Scientist: This site on a DUF3969 family protein from Paenibacillus combines an exposed strand edge, acidic side chains and loops that mix polar and nonpolar groups. How can a 67-residue minibinder cover it while repaying the cost of displacing water?

The target is: MESKVMFKIILESVNGEQLDQVFEEGNVKYLQQNEDKFEMLGELSTCSYDVYSSKDMDMLILELVRLKEMPLDSNEIKHIEEIISLADKCKNIENIRLIITPF

The starting binder is: HERIPPSVEESHAKLERLAEAYDFTPEEQAIHEELTALAEQGIRDGTVDPAELADMIDGLARSAQAR

Predicted complex (target, then binder):
């Protein structure tokens, strides 16, 4: 089992400086979704990483809000809310990026 | 939005970890053997697109994880 694989969500300046990071063991189980239900979360992979800009944040936030409607426990909900907080920062600051990585 | 693949060497290591983590069905085993051979080819001669390999490995990983 790949027991230590998790998504790290990183807020990074265009200069490569890491500004913030959130992660939670086991988050792949609920963050990685099916493509028929979620466009962006359905494309998340444990085999690649994704770089998002401010223009992507409206859709990402929408999908994360929808994800909270699933039967998740309180720690999973809190983690999703932390990700939404990072995405909101990325939406409002154009010189930063949001990276989702399994590595 | 930009998807960034790992190197072919990193993908080869991922394939090994998947085989250690899961009992593949016969179909999954055949795919694993094909992808391992492709990764080994890419390591030898650089003829393999890392993005395409990573996408195929993702399909195998998702199949095994769904069970």
């Amino acid at each position: 089992m790949e027991s230590k694989v998790m998504f790290k969500i990183i807020l990074e300046s265009v200069n490569g400086e890491q500004l913030d990071q959130v992660f939670e063991e086991g988050n792949v189980k609920y963050l990685q979704q099916n493509e028929d239900k979620f466009e962006m979360l359905g494309e998340l992979s444990t085999c690649s990483y994704d770089v998002y800009s401010s223009k992507d944040m409206d859709m990402l936030i929408l999908e994360l809000v929808r994800l909270k409607e699933m039967p998740l426990d309180s720690n999973e909900i809190k983690h999703i809310e932390e990700i939404i907080s990072l995405a909101d920062k990325c939406k409002n600051i154009e010189n930063i990026r949001l990276i989702i990585t399994p590595f | 939005h930009e998807r960034i693949p790992p190197s072919v060497e990193e993908s080869h290591a991922k394939l090994e970890r998947l085989a250690e983590a899961y009992d593949f069905t016969p179909e999954e085993q055949a795919i694993h053997e094909e992808l391992t051979a492709l990764a080994e080819q890419g390591i030898r001669d650089g003829t393999v697109d890392p993005a395409e390999l990573a996408d195929m490995i993702d399909g195998l990983a998702r199949s095994a994880q769904a069970r």

Colleague: All the structures and outcomes here are model predictions, plausible but untested by experiment. At the start, binder Glu2 and Ile4 form a short strand whose backbone pairs with target Val51 and Tyr49. The binder's first and third helices flank the target loop carrying Cys47.

Scientist: What does Q65L do to the starting design?

Colleague: It is predicted to weaken binding greatly. Binder Gln65, in the third helix, only grazes target Glu2, Gln32 and Thr46, and with leucine there is no reliable bound arrangement. An amide may suit those polar neighbors better, though such light contacts hardly explain so large a loss.

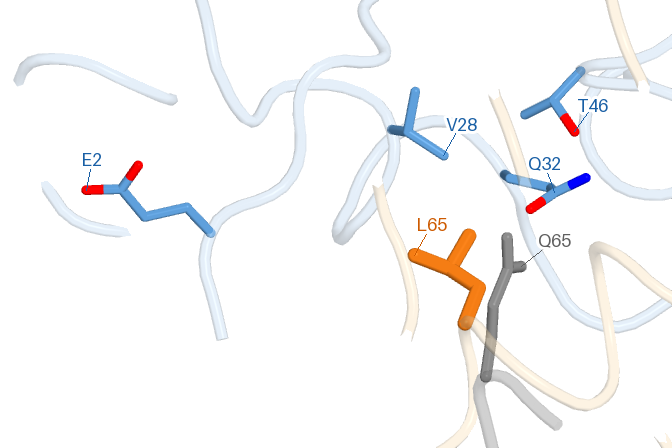
Q65L near target Glu2, Val28, Gln32 and Thr46, with the old side chain gray, the new one orange and target residues blue. Each close-up shows one of several predicted models, with close polar atoms joined by dashes; only those that persist from model to model count as bonds in the text.

Scientist: And A61F, one turn back along that helix?

Colleague: That variant is far inferior by the score. Binder Ala61 sits lightly against target Thr46 and Cys47. With phenylalanine the binder cannot be placed with confidence, perhaps because the ring needs more room than this gap offers.

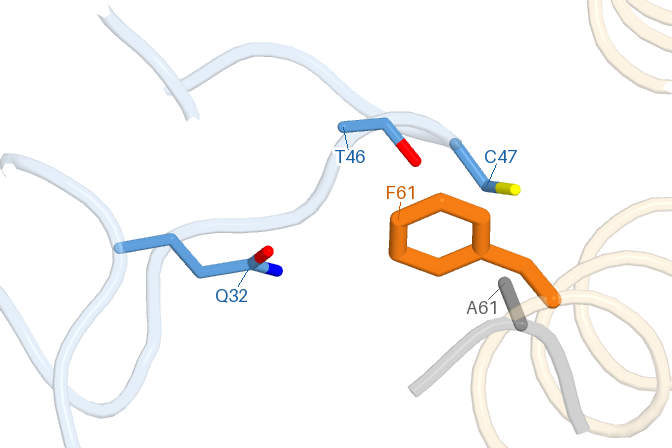
A61F beside target Gln32, Thr46 and Cys47.

Scientist: How does H1N fare, at the binder's amino terminus?

Colleague: Predicted binding weakens sharply. Binder His1 hydrogen-bonds to target Asp50 and rests against Asp50 and Tyr52, while its backbone bonds to Asp56. Asparagine leaves the docking uncertain. It can also hydrogen-bond, but may be too small to cover the tyrosine.

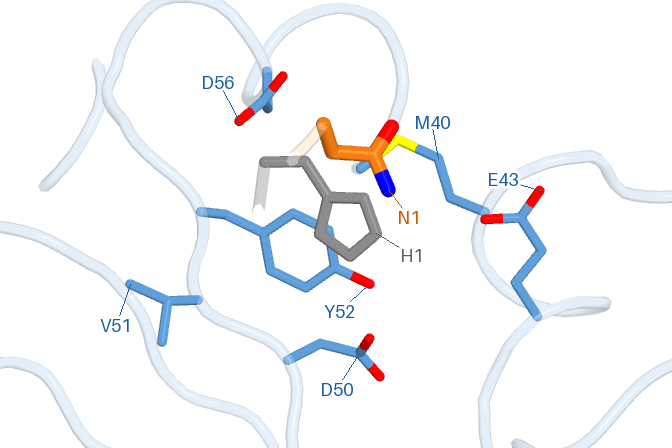
H1N among target Glu43, Asp50, Val51, Tyr52 and Asp56.

Scientist: What about D58E?

Colleague: By the score, it is much inferior. Binder Asp58, in the third helix, hydrogen-bonds to target Ser45 and lies against Cys47. Glutamate keeps the charge, yet no dependable complex emerges. Its extra methylene may carry the carboxylate past the serine.

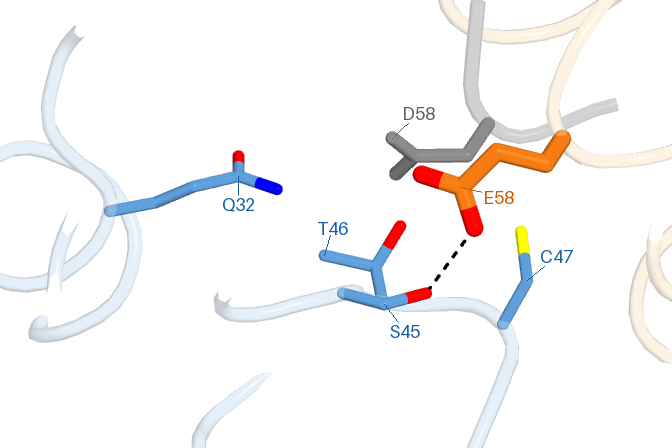
D58E with target Gln32, Ser45, Thr46 and Cys47.

Scientist: What happens with R62Q?

Colleague: It is predicted to weaken binding severely. From the third helix, binder Arg62 leans on target Gln32 and hydrogen-bonds to the backbone of Gln33, Gly42 and Leu44. The glutamine variant has no well-defined placement. A shorter side chain with fewer donors probably cannot bridge those carbonyls, and the starting design seems to depend on that bridge.

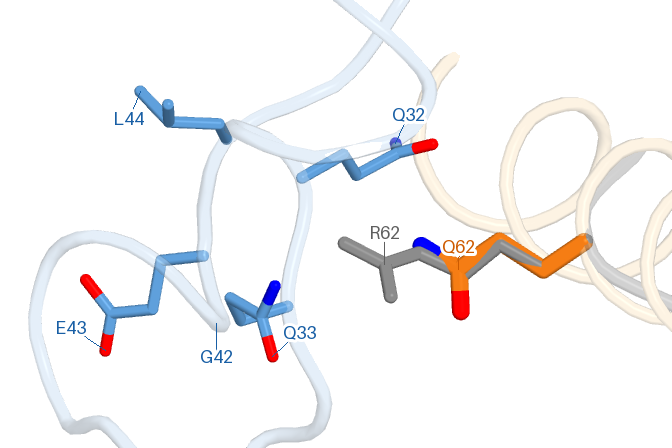
R62Q laid onto the earlier design's pose, near target Gln32, Gln33, Gly42, Glu43 and Leu44.

Scientist: Back at position 61, what does A61H give?

Colleague: A variant that is inferior by the score. Histidine hydrogen-bonds to target Thr46 and presses against it, where alanine only brushed the loop. Added contact is evidently no guarantee of improvement, and as with phenylalanine, fitting a ring here may carry a cost.

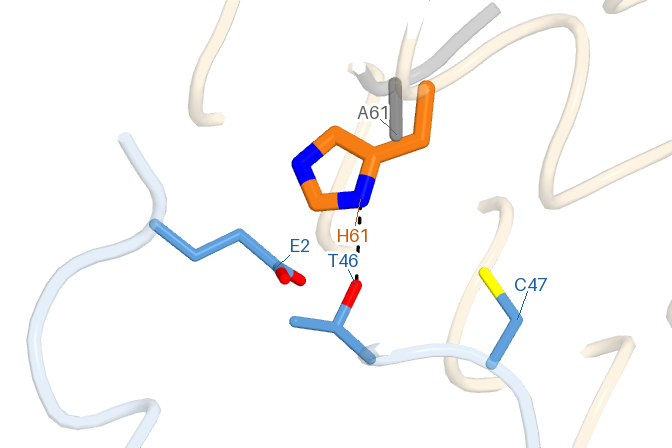
A61H next to target Glu2, Thr46 and Cys47.

Scientist: And L18I, in the first helix?

Colleague: Binding is predicted to be much weaker. Binder Leu18 scarcely reaches target Glu2, yet with isoleucine the complex becomes uncertain. The contacts do not explain this, though branching nearer the backbone could disturb the binder's own packing.

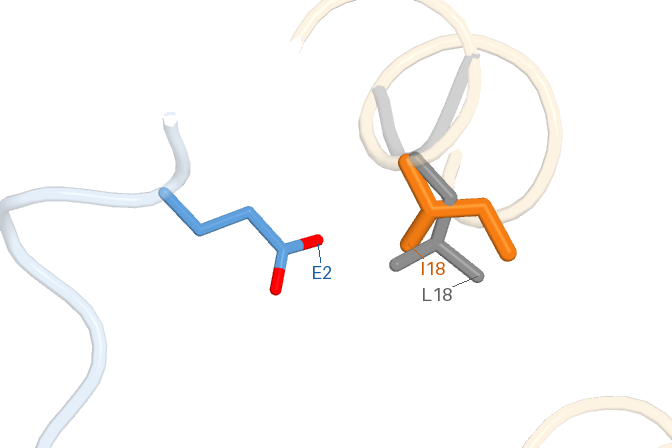
L18I laid onto the earlier design's pose, near target Glu2.

Scientist: What is the outcome of K14R?

Colleague: It comes out far inferior by the score. Binder Lys14, in the first helix, lies against target Glu2 and Cys47 and forms a salt bridge with that glutamate. Arginine preserves the charge but yields no trustworthy docking. Its broad, strongly hydrated tip may fit poorly here.

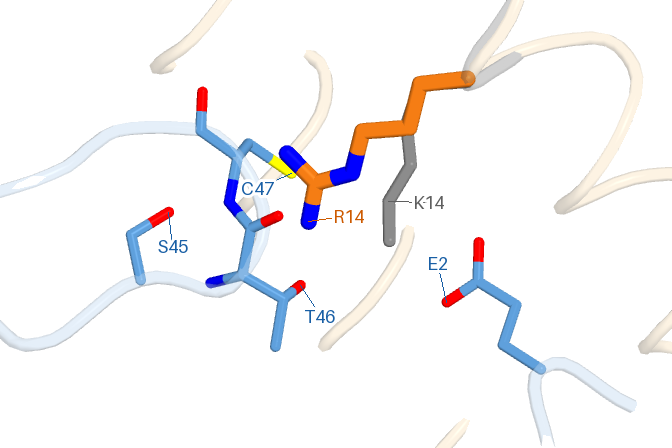
K14R laid onto the earlier design's pose, with target Glu2, Ser45, Thr46 and Cys47.

Scientist: How about K14I?

Colleague: This edit is predicted to strengthen binding, and it gives the best design so far. Isoleucine gives up the salt bridge and nestles against target Cys47, Pro102 and Phe103. That suggests a nonpolar patch better covered by hydrocarbon than by a charged group.

The wider interface shifts too. Binder Ile4 moves its side-chain contact from target Tyr49 to Val51, and binder Glu10 now touches and hydrogen-bonds to Tyr49. Binder Ala21 leaves target Met1, and binder Asp58 leaves Cys47.

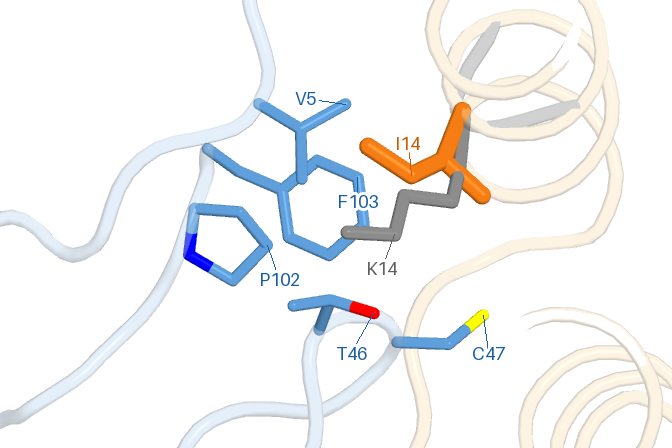
K14I with the old binder laid onto the new pose, near target Val5, Thr46, Cys47, Pro102 and Phe103.

Scientist: Building on that, what does I14M do?

Colleague: It is superior by the score, so Met14 is carried forward. Methionine keeps the contacts with target Cys47, Pro102 and Phe103 and adds Val5. Its longer, flexible, nonpolar side chain probably fills the patch more completely.

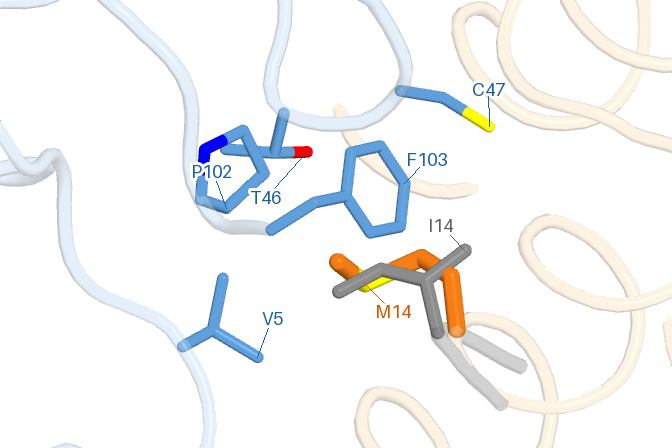
I14M among target Val5, Thr46, Cys47, Pro102 and Phe103.

Scientist: With Met14 in place, what about A54S?

Colleague: Predicted binding is essentially unchanged, and alanine stays. Either residue at this third-helix position only skims target Cys47, and the hydroxyl finds no target partner. Binder Asp58 regains its contact with Cys47, without evident benefit.

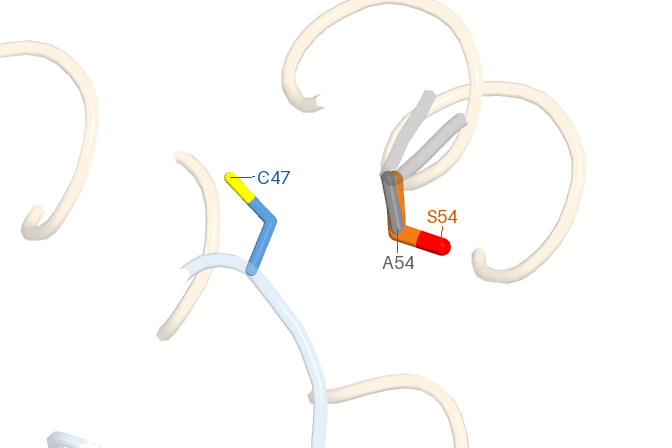
A54S beside target Cys47.

Scientist: How does A61F fare on this background?

Colleague: It is predicted to weaken binding relative to the best design so far. Alanine merely brushed target Thr46, while the ring now contacts Val5, Val28 and Thr46. Binder Ala54 closes on Cys47, and binder Asp58 trades its hydrogen bond with Ser45 for one with Gln32, though it still touches the serine. Both rings tried here fall short of alanine, which suggests that a small residue lets this helix sit better.

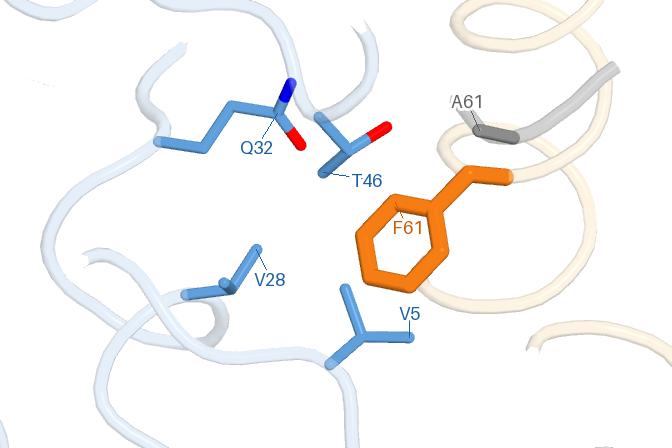
A61F with target Val5, Val28, Gln32 and Thr46.

Scientist: What does S11M bring?

Colleague: By the score, it is about level, so it is not kept. Methionine reaches from the first helix to rest on target Cys47, which serine hardly touched. Binder Ala54 and Asp58 shift just as they did with Phe61, so that shift alone is unlikely to explain the ring's penalty.

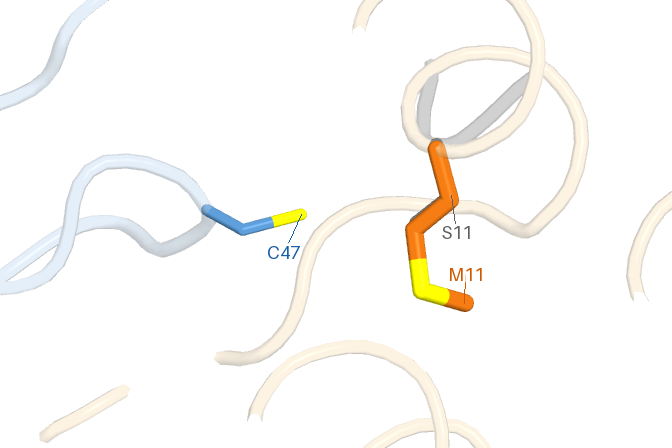
S11M next to target Cys47.

Scientist: And H1R?

Colleague: No real change in binding is predicted, and histidine remains. Arginine loses the hydrogen bonds to target Asp50 and Asp56, but keeps contact with Tyr52 and forms a salt bridge with Glu43. This looks like an even exchange. Both residues may cover the tyrosine better than asparagine, although that was tried on a different background.

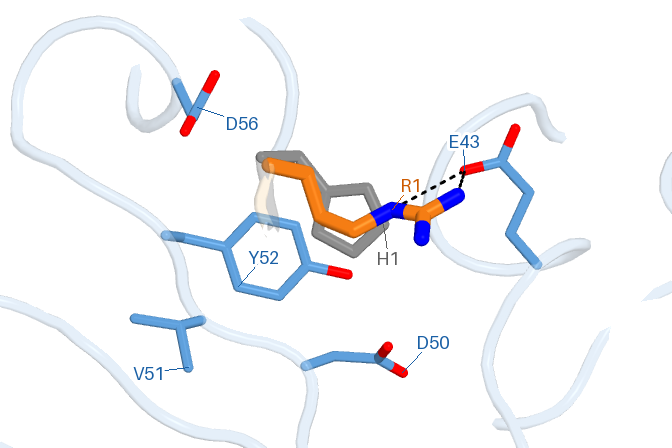
H1R among target Glu43, Asp50, Val51, Tyr52 and Asp56.

Scientist: What happens with M14S?

Colleague: The edit is predicted to weaken binding drastically. Methionine's contacts with target Val5, Cys47, Pro102 and Phe103 give way to an unresolved complex. Serine is presumably too short and polar to cover them, so lacking a charge is not enough here.

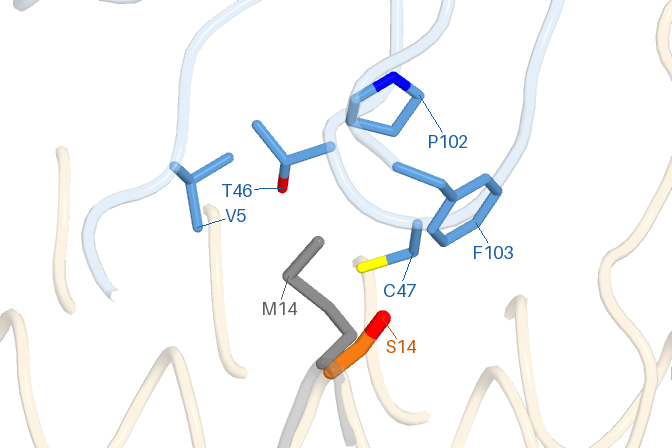
M14S with target Val5, Thr46, Cys47, Pro102 and Phe103.

Scientist: How does I57R compare?

Colleague: It is far inferior by the score. Binder Ile57, in the third helix, sits against target Cys47, and with arginine no convincing placement is found. The edit probably pushes a bulky charged group into nonpolar surroundings.

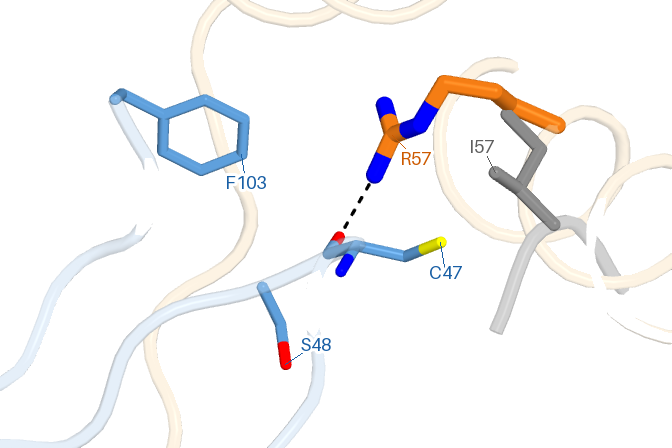
I57R near target Cys47, Ser48 and Phe103.

Scientist: And R62Q, now alongside Met14?

Colleague: Predicted binding stays about the same, and arginine is retained. Binder Arg62 bonds to the backbone of target Gly42 and Leu44, whereas glutamine makes no lasting target contact. Binder Asp58 returns to Cys47, and binder Glu20 loses a salt bridge with target Lys4. The same edit was very costly at the start, so the packing around Met14 may make the arginine dispensable.

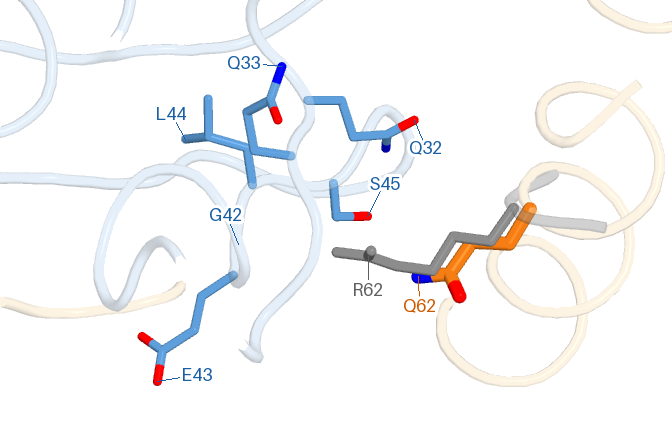
R62Q with target Gln32, Gln33, Gly42, Glu43, Leu44 and Ser45.

Scientist: Which design is best overall?

Colleague: The one carrying only K14M, reached by way of isoleucine. It is far superior to the start by the score, and its interface is confidently predicted.

Its sequence is: HERIPPSVEESHAMLERLAEAYDFTPEEQAIHEELTALAEQGIRDGTVDPAELADMIDGLARSAQAR

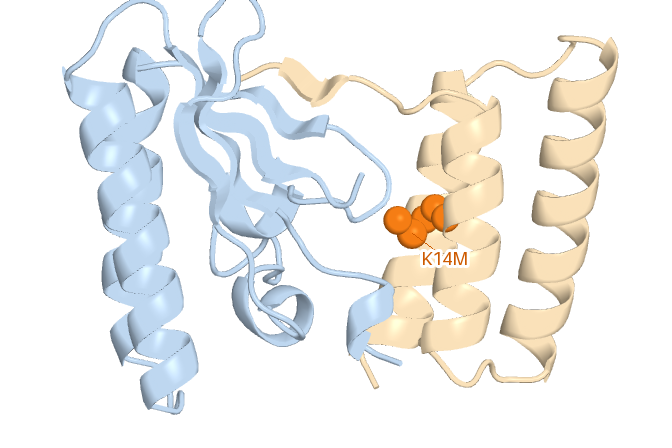
The final complex, with the target pale blue, the binder pale orange and the changed side chain, Met14, as orange spheres.

Scientist: So what does this target want from a binder?

Colleague: The predictions favor a sizable nonpolar side chain at binder position 14, with methionine the best tried, against target Val5, Cys47, Pro102 and Phe103. Binder Pro6 and Ile57 add nonpolar cover around Cys47. Alongside, binder Glu2 and Ile4 pair with the target strand, binder Arg3 forms a salt bridge with Asp50, and histidine or arginine at position 1 covers Tyr52.

Polar contacts surround that center. Binder Glu10 bonds to target Tyr49, Asp58 to Ser45 and Gln65 to Thr46. Binder Arg17 bonds to the backbone of target Lys4 and Pro102, and binder Glu20 pairs with Lys4. Binder Arg62 also holds target backbone, but seems less important once Met14 is present.

The predictions disfavor charged or tiny polar residues at binder position 14, arginine at 57 and rings at 61. They also argue against H1N, L18I, D58E and Q65L, although those edits were tried only on the starting design.